# Substitutions in a minibinder against the UPF0251 protein DRQ32_05015

The surface covered on the bacterial UPF0251 protein DRQ32_05015 consisted mainly of an exposed strand, the loop and helical turn that follow it, and a separate cysteine-bearing loop. The binder was an 80-residue miniprotein.

Target sequence: MARPHKMRTVHRPPAHAGFKPTGIRSRDLEPLPLALDELEAIRLADYLGMDHTDAAHEMEISRSTFSRLVERARRKVAEFLVEGRHLRVDGGEVHFQHNRVRCDDCGHDLTTSLNSHPKKCPSCGSTNLIDLAGGFGHGRCCRRHHNNRRR

Starting binder: QFAAQYRIKEGYEIWAAFGVDPETGRKYIAVDVENEQSDDPSDLLIVRFPLEDNTYDVSPREIRAFLREALARYEAEKAQ

Predicted structure:
Amino acid sequence: MARPHKMRTVHRPPAHAGFKPTGIRSRDLEPLPLALDELEAIRLADYLGMDHTDAAHEMEISRSTFSRLVERARRKVAEFLVEGRHLRVDGGEVHFQHNRVRCDDCGHDLTTSLNSHPKKCPSCGSTNLIDLAGGFGHGRCCRRHHNNRRR
Amino acid sequence: QFAAQYRIKEGYEIWAAFGVDPETGRKYIAVDVENEQSDDPSDLLIVRFPLEDNTYDVSPREIRAFLREALARYEAEKAQ
């Protein structure tokens, strides 16, 4: 009987789903998938400067697993920069701790709880808000995971 | 020069990057508009918008306005 695959904890959805060189269509570039957990490893270790032990605890994985994850992620970022590929940010077996909601009118970007559904943009008052966790297919699933872990 | 992906309208990939014209020093935002449903490899609109006061100090609202303008130009050209 296979063991259940444990999903890795990620802070929130990314602001952007992809990066590429300008002036070339994305589908004319070789794609390079950067999984959501790989991006989180970069965020914790390289953006926030956390040691691997603390970063691994944030993601609820072992230190050795985190070290392999961040090494793989760093290689992908290097490949993206050196070869100019389409870096596609999606995938990975992850749960978001928080949601990211974006105002479609003014572009304001806010972090919310997974159970929160703000009705109005705090910056401009617009009701035209976009749920970014849902865009990655993680809204309902991540809410269940978050609620279970709080118990 | 590397562009970030934005979602403005379903069916389109929209990409933006800040840049500067090395000959004139004019700062701009470059926007690439791609139709996800088009098979034509030449179907790519690239627009550069000069930035007011020659500064990168641009709000998220202003960025989205440029992106919507670029998409509107793409759609207008396809309707012709």

All structures and outcomes here were computed, with none measured by experiment.

At the start, the binder's first strand paired with target G18 to T22. Its second and third strands and an adjoining loop faced the target stretch containing K20, R25 and R27, while its helix lay against target D104 to G107.

## Step 1: D32A

Binder D32, on the third strand, formed a salt bridge with target K20 and a hydrogen bond to the target's G23 backbone. With D32A in place, the binder was predicted to bind worse than the starting design. The variant could not be placed reliably, so its contacts were unknown, but alanine can supply neither polar interaction.

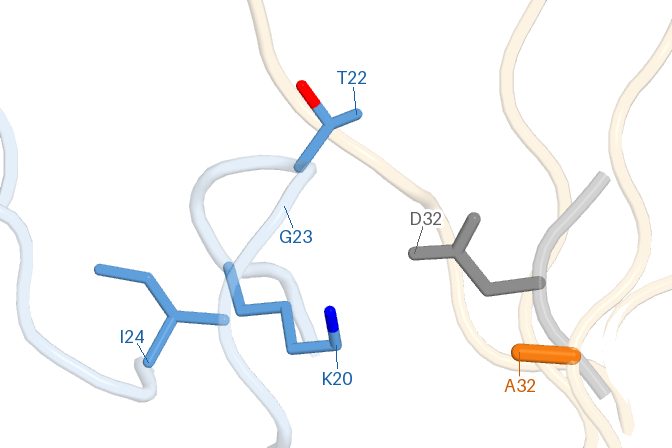
D32A, with the old side chain gray, the new one orange, and target K20, T22, G23 and I24 blue. Only one of the repeated predictions is pictured each time, with dashes for its possible hydrogen bonds; the text follows the consensus of the predictions, so the two can differ.

## Step 2: D32E

D32E lengthened the same acid, the partner of target K20 and G23, by a methylene. This variant's predicted binding was far stronger than that of the start, and it became the current lead. E32 kept both interactions and also rested against target T22. The backbones of binder N35 and E36 gained hydrogen bonds to target R27, while binder I46 left target G23. The extra reach probably let the sheet settle more favorably without giving up the salt bridge.

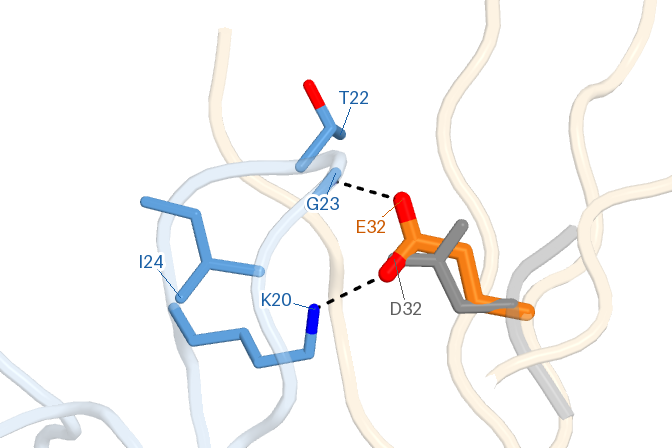
D32E beside target K20, T22, G23 and I24.

## Step 3: A30L

A30L enlarged a third-strand residue that had no persistent target contact. The binder with A30L was a stronger predicted hit and replaced the current lead. L30 reached target T22, plausibly burying the threonine's methyl group. At target R27, binder D39 gained a salt bridge and binder N35 lost its backbone hydrogen bond.

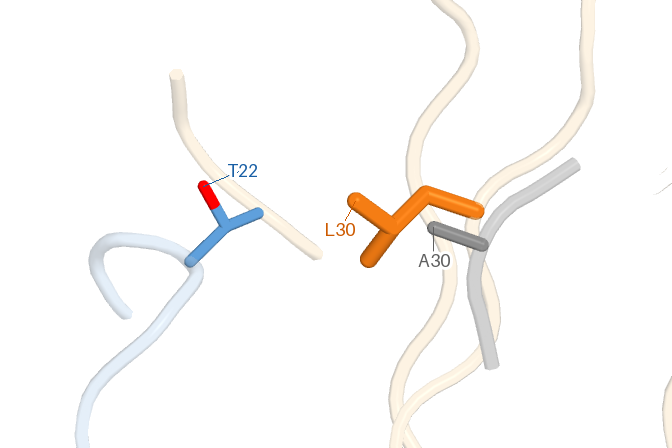
A30L beside target T22.

## Step 4: E34R

Binder E34, further along that strand, lay against target R25 and hydrogen-bonded to the side chain and backbone of target S26. When E34R was modeled, it appeared to impair binding severely. No trustworthy arrangement emerged, so repulsion of the new positive charge by target K20, R25 and R27 remained an inference.

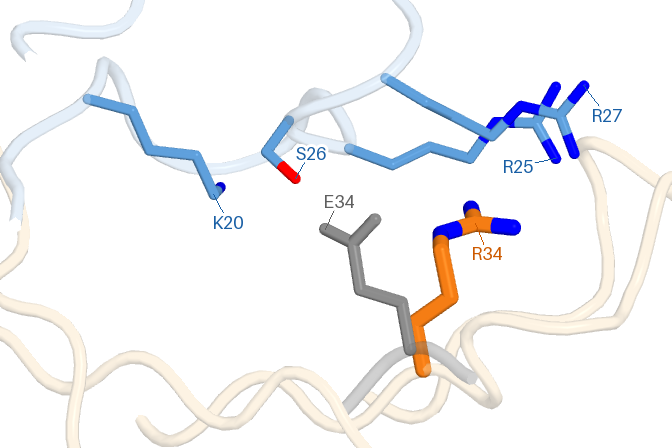
E34R with target K20, R25, S26 and R27.

## Step 5: Q37D

Binder Q37, in a loop, only grazed target R27. For Q37D, the model gave essentially unaltered binding. The aspartate stayed just as peripheral, apparently too loosely engaged to profit from the opposite charge.

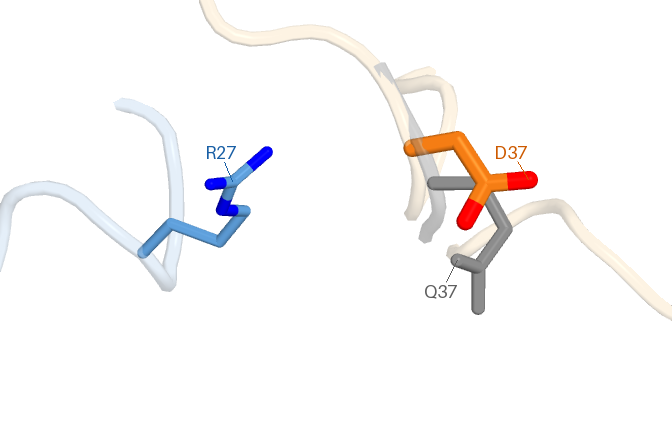
Q37D near target R27.

## Step 6: I14T

Binder I14, on the second strand, made no lasting contact with the target. With I14T in place, the binder was expected to bind better, and this became the current lead. T14 made no lasting contact either, although binder E34 regained packing against target S26. An indirect effect on the sheet was possible, but the contacts did not clearly explain the gain.

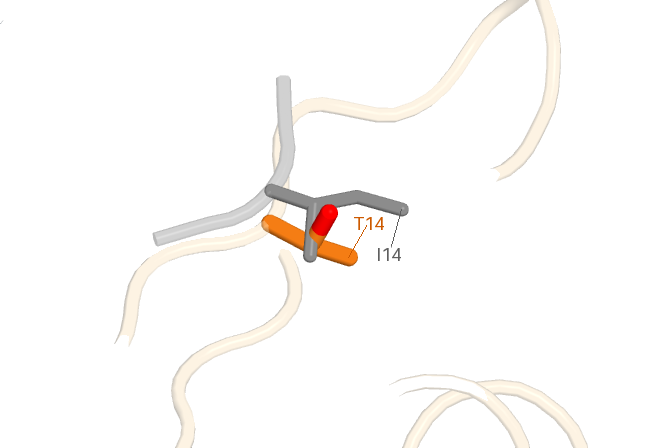
I14T, with no target residue close enough to draw.

## Step 7: N35S

In the current lead, N35 at the end of the third strand again hydrogen-bonded to target R27 through its backbone. The N35S variant's computed binding was on par with the lead's. Serine only brushed that arginine, suggesting that the bond was dispensable.

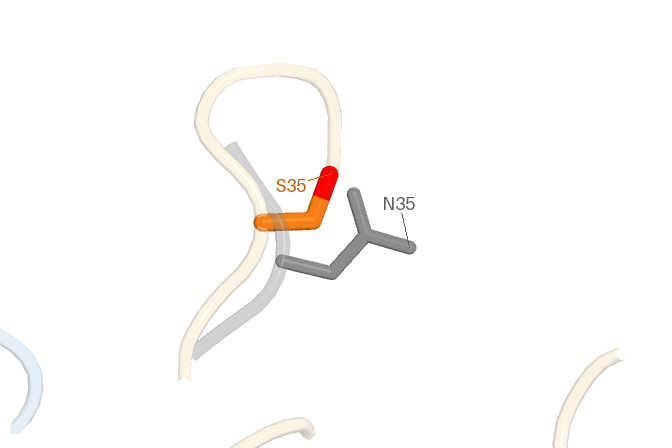
N35S, with no target residue near enough to show.

## Step 8: A4E

Binder A4, in the pairing strand, nestled against target H16 and F19. The binder with A4E was a weaker predicted hit than the current lead. E4 kept both contacts and even hydrogen-bonded to the histidine. Fitting a larger, charged group beside the phenylalanine may have cost more than the bond returned.

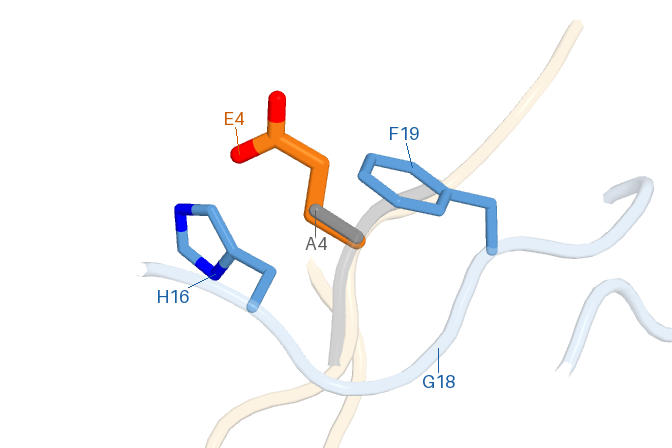
A4E with target H16, G18 and F19.

## Step 9: P60V

P60, in the binder's helix, sat against target G107. The substitution modeled here was P60V, and it appeared to weaken binding. Valine still touched the glycine, but binder R68 lost a hydrogen bond to the target's D105 backbone. Proline's rigid ring may have helped position the helix along this loop.

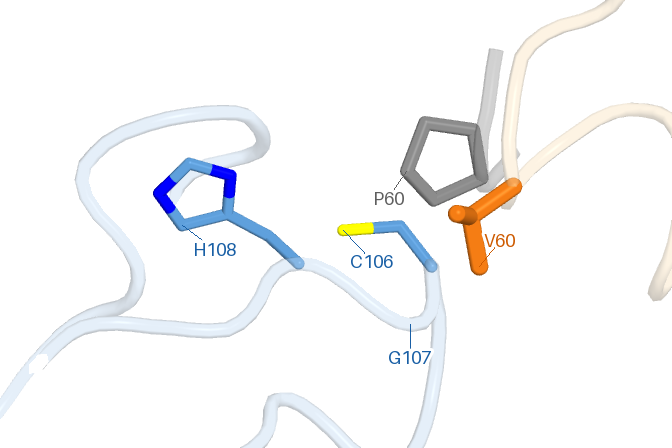
P60V with target C106, G107 and H108.

## Step 10: E13T

Binder E13, on the second strand, hydrogen-bonded to target S26. The prediction for E13T was largely unchanged binding. The shorter threonine lost that contact, while binder Q5 and E34 gained hydrogen bonds to the backbones of target G18 and R27, respectively. Either these compensated or the original bond was worth little.

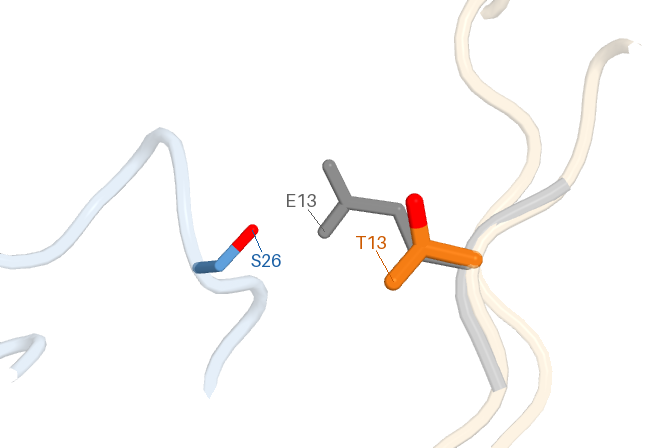
E13T near target S26.

## Step 11: R61A

Binder R61, in the helix, touched target C106 and shared a backbone hydrogen bond with it. With R61A in place, the binder was predicted to bind about as well as the current lead. Alanine preserved both interactions, which suggested that the long, charged side chain added little.

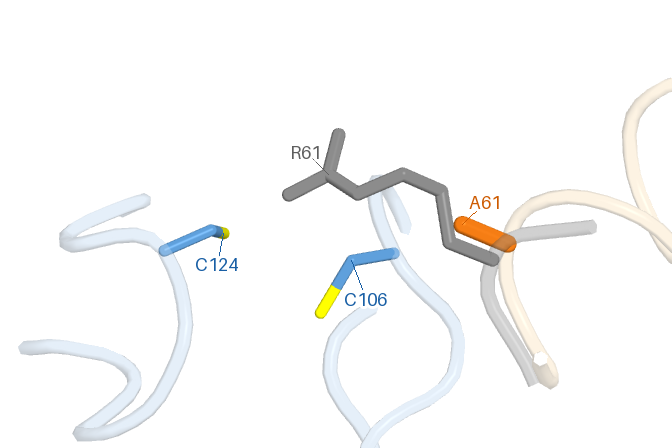
R61A with target C106 and C124.

## Step 12: S38R

The backbone of binder loop residue S38 hydrogen-bonded to target R25 and R27. The S38R variant's computed binding was weaker than the current lead's. Those bonds survived, so the likely penalty was placing a positive side chain close to the target's arginines.

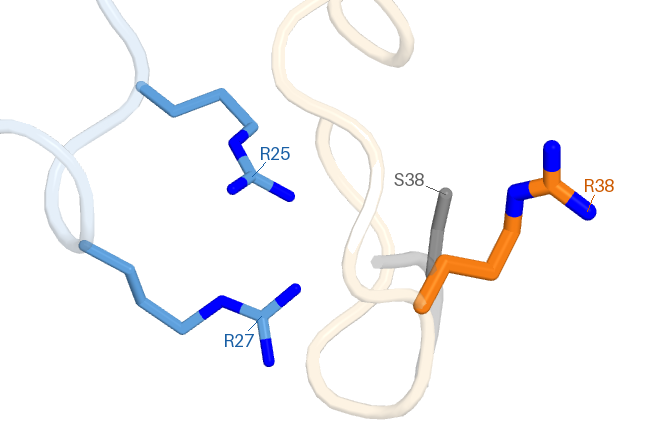
S38R with target R25 and R27.

## Step 13: A4P

A4P replaced the binder alanine lying against target H16 and F19. This binder was predicted to be a weaker hit than the current lead. Proline retained the packing, but binder S38 lost its backbone bond to target R25. Proline lacks an amide hydrogen and restricts the backbone, so it may have strained the pairing strand.

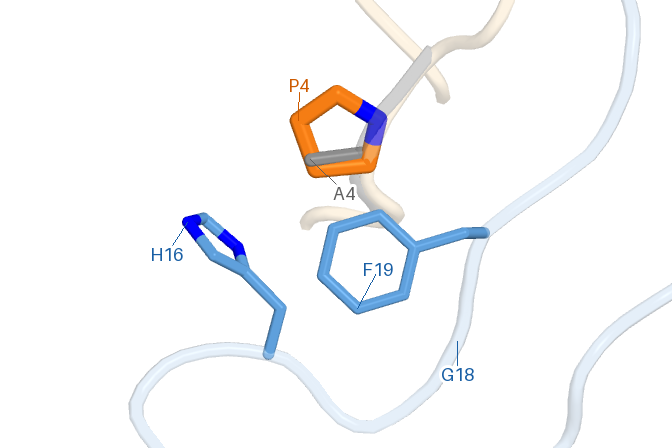
A4P with target H16, G18 and F19.

## Step 14: E34N

Binder E34 contacted target R25 and S26, hydrogen-bonding to the latter. When modeled, E34N appeared to leave binding unaffected. Asparagine kept only the contact with target R25, implying that neither the negative charge nor the serine bonds were essential.

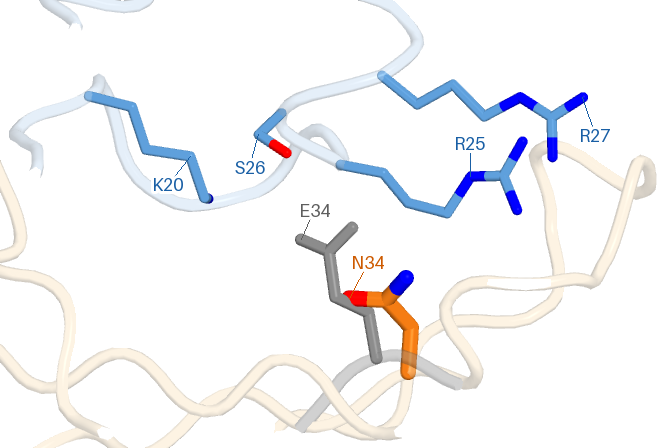
E34N with target K20, R25, S26 and R27.

## Step 15: E34W

E34W put an indole in place of the same glutamate beside target R25 and S26. The model returned binding much like the current lead's. Tryptophan lay against target K20, R25 and S26, while binder E13 lost its bond to target S26 and binder W15 parted from target H86. Tolerance of this bulk pointed to charge as the trouble with arginine.

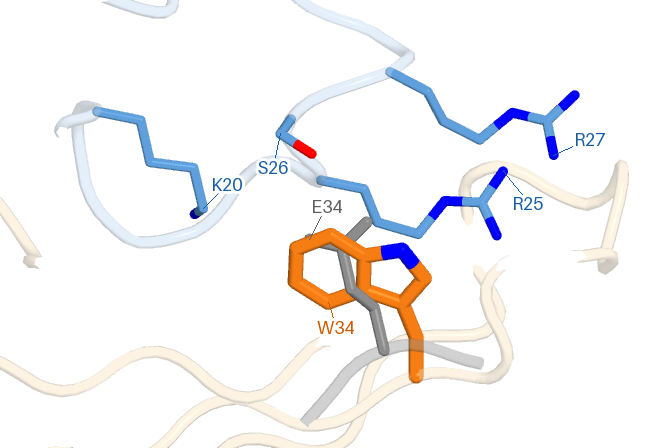
E34W with target K20, R25, S26 and R27.

## Step 16: Q5L

Binder Q5, in the pairing strand, touched target G18 and used its backbone to hydrogen-bond to target H16 and G18. With Q5L in place, binding was expected to stay about the same. Leucine kept these interactions and added contact with target A17, while binder E36 lost its backbone bond to target R27. The position seemed to work chiefly through its main chain.

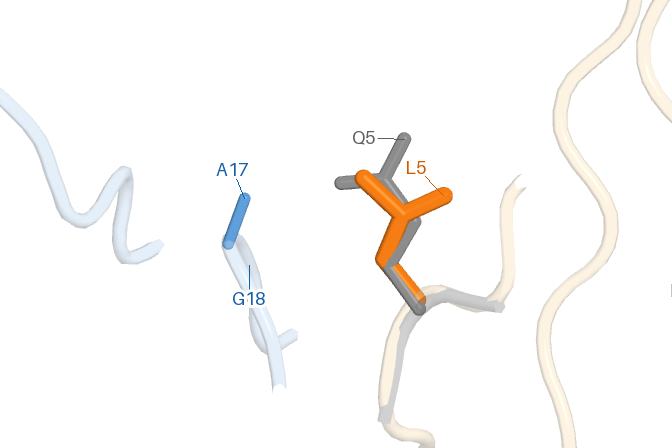
Q5L with target A17 and G18.

## What the predictions favor

The best design was D32E+A30L+I14T, predicted to bind far better than the start, with a confidently modeled interface.

Final binder: QFAAQYRIKEGYETWAAFGVDPETGRKYILVEVENEQSDDPSDLLIVRFPLEDNTYDVSPREIRAFLREALARYEAEKAQ

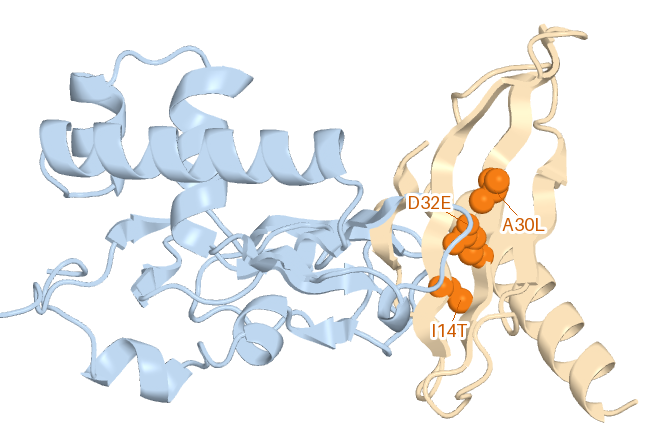
The final complex, with the target pale blue, the binder pale orange, and the side chains changed by D32E+A30L+I14T as orange spheres.

The predictions favored glutamate at binder position 32, bridging to target K20 while reaching T22 and G23, and leucine at binder position 30 to cover target T22. Threonine at binder position 14 helped for unclear reasons. In the pairing strand, alanine at position 4 was preferred to glutamate or proline, and in the helix, proline at 60 was preferred to valine. Binder F2 and W15 provided aromatic packing and binder R64 a salt bridge to target D104, though none was varied.

Binder positions 5, 13, 35, 37 and 61 each tolerated the substitution tried, and 34 accepted acidic, amide or aromatic side chains. The predictions argued against arginine at binder positions 34 and 38, probably because the facing target surface, around R25 and R27, was already positively charged.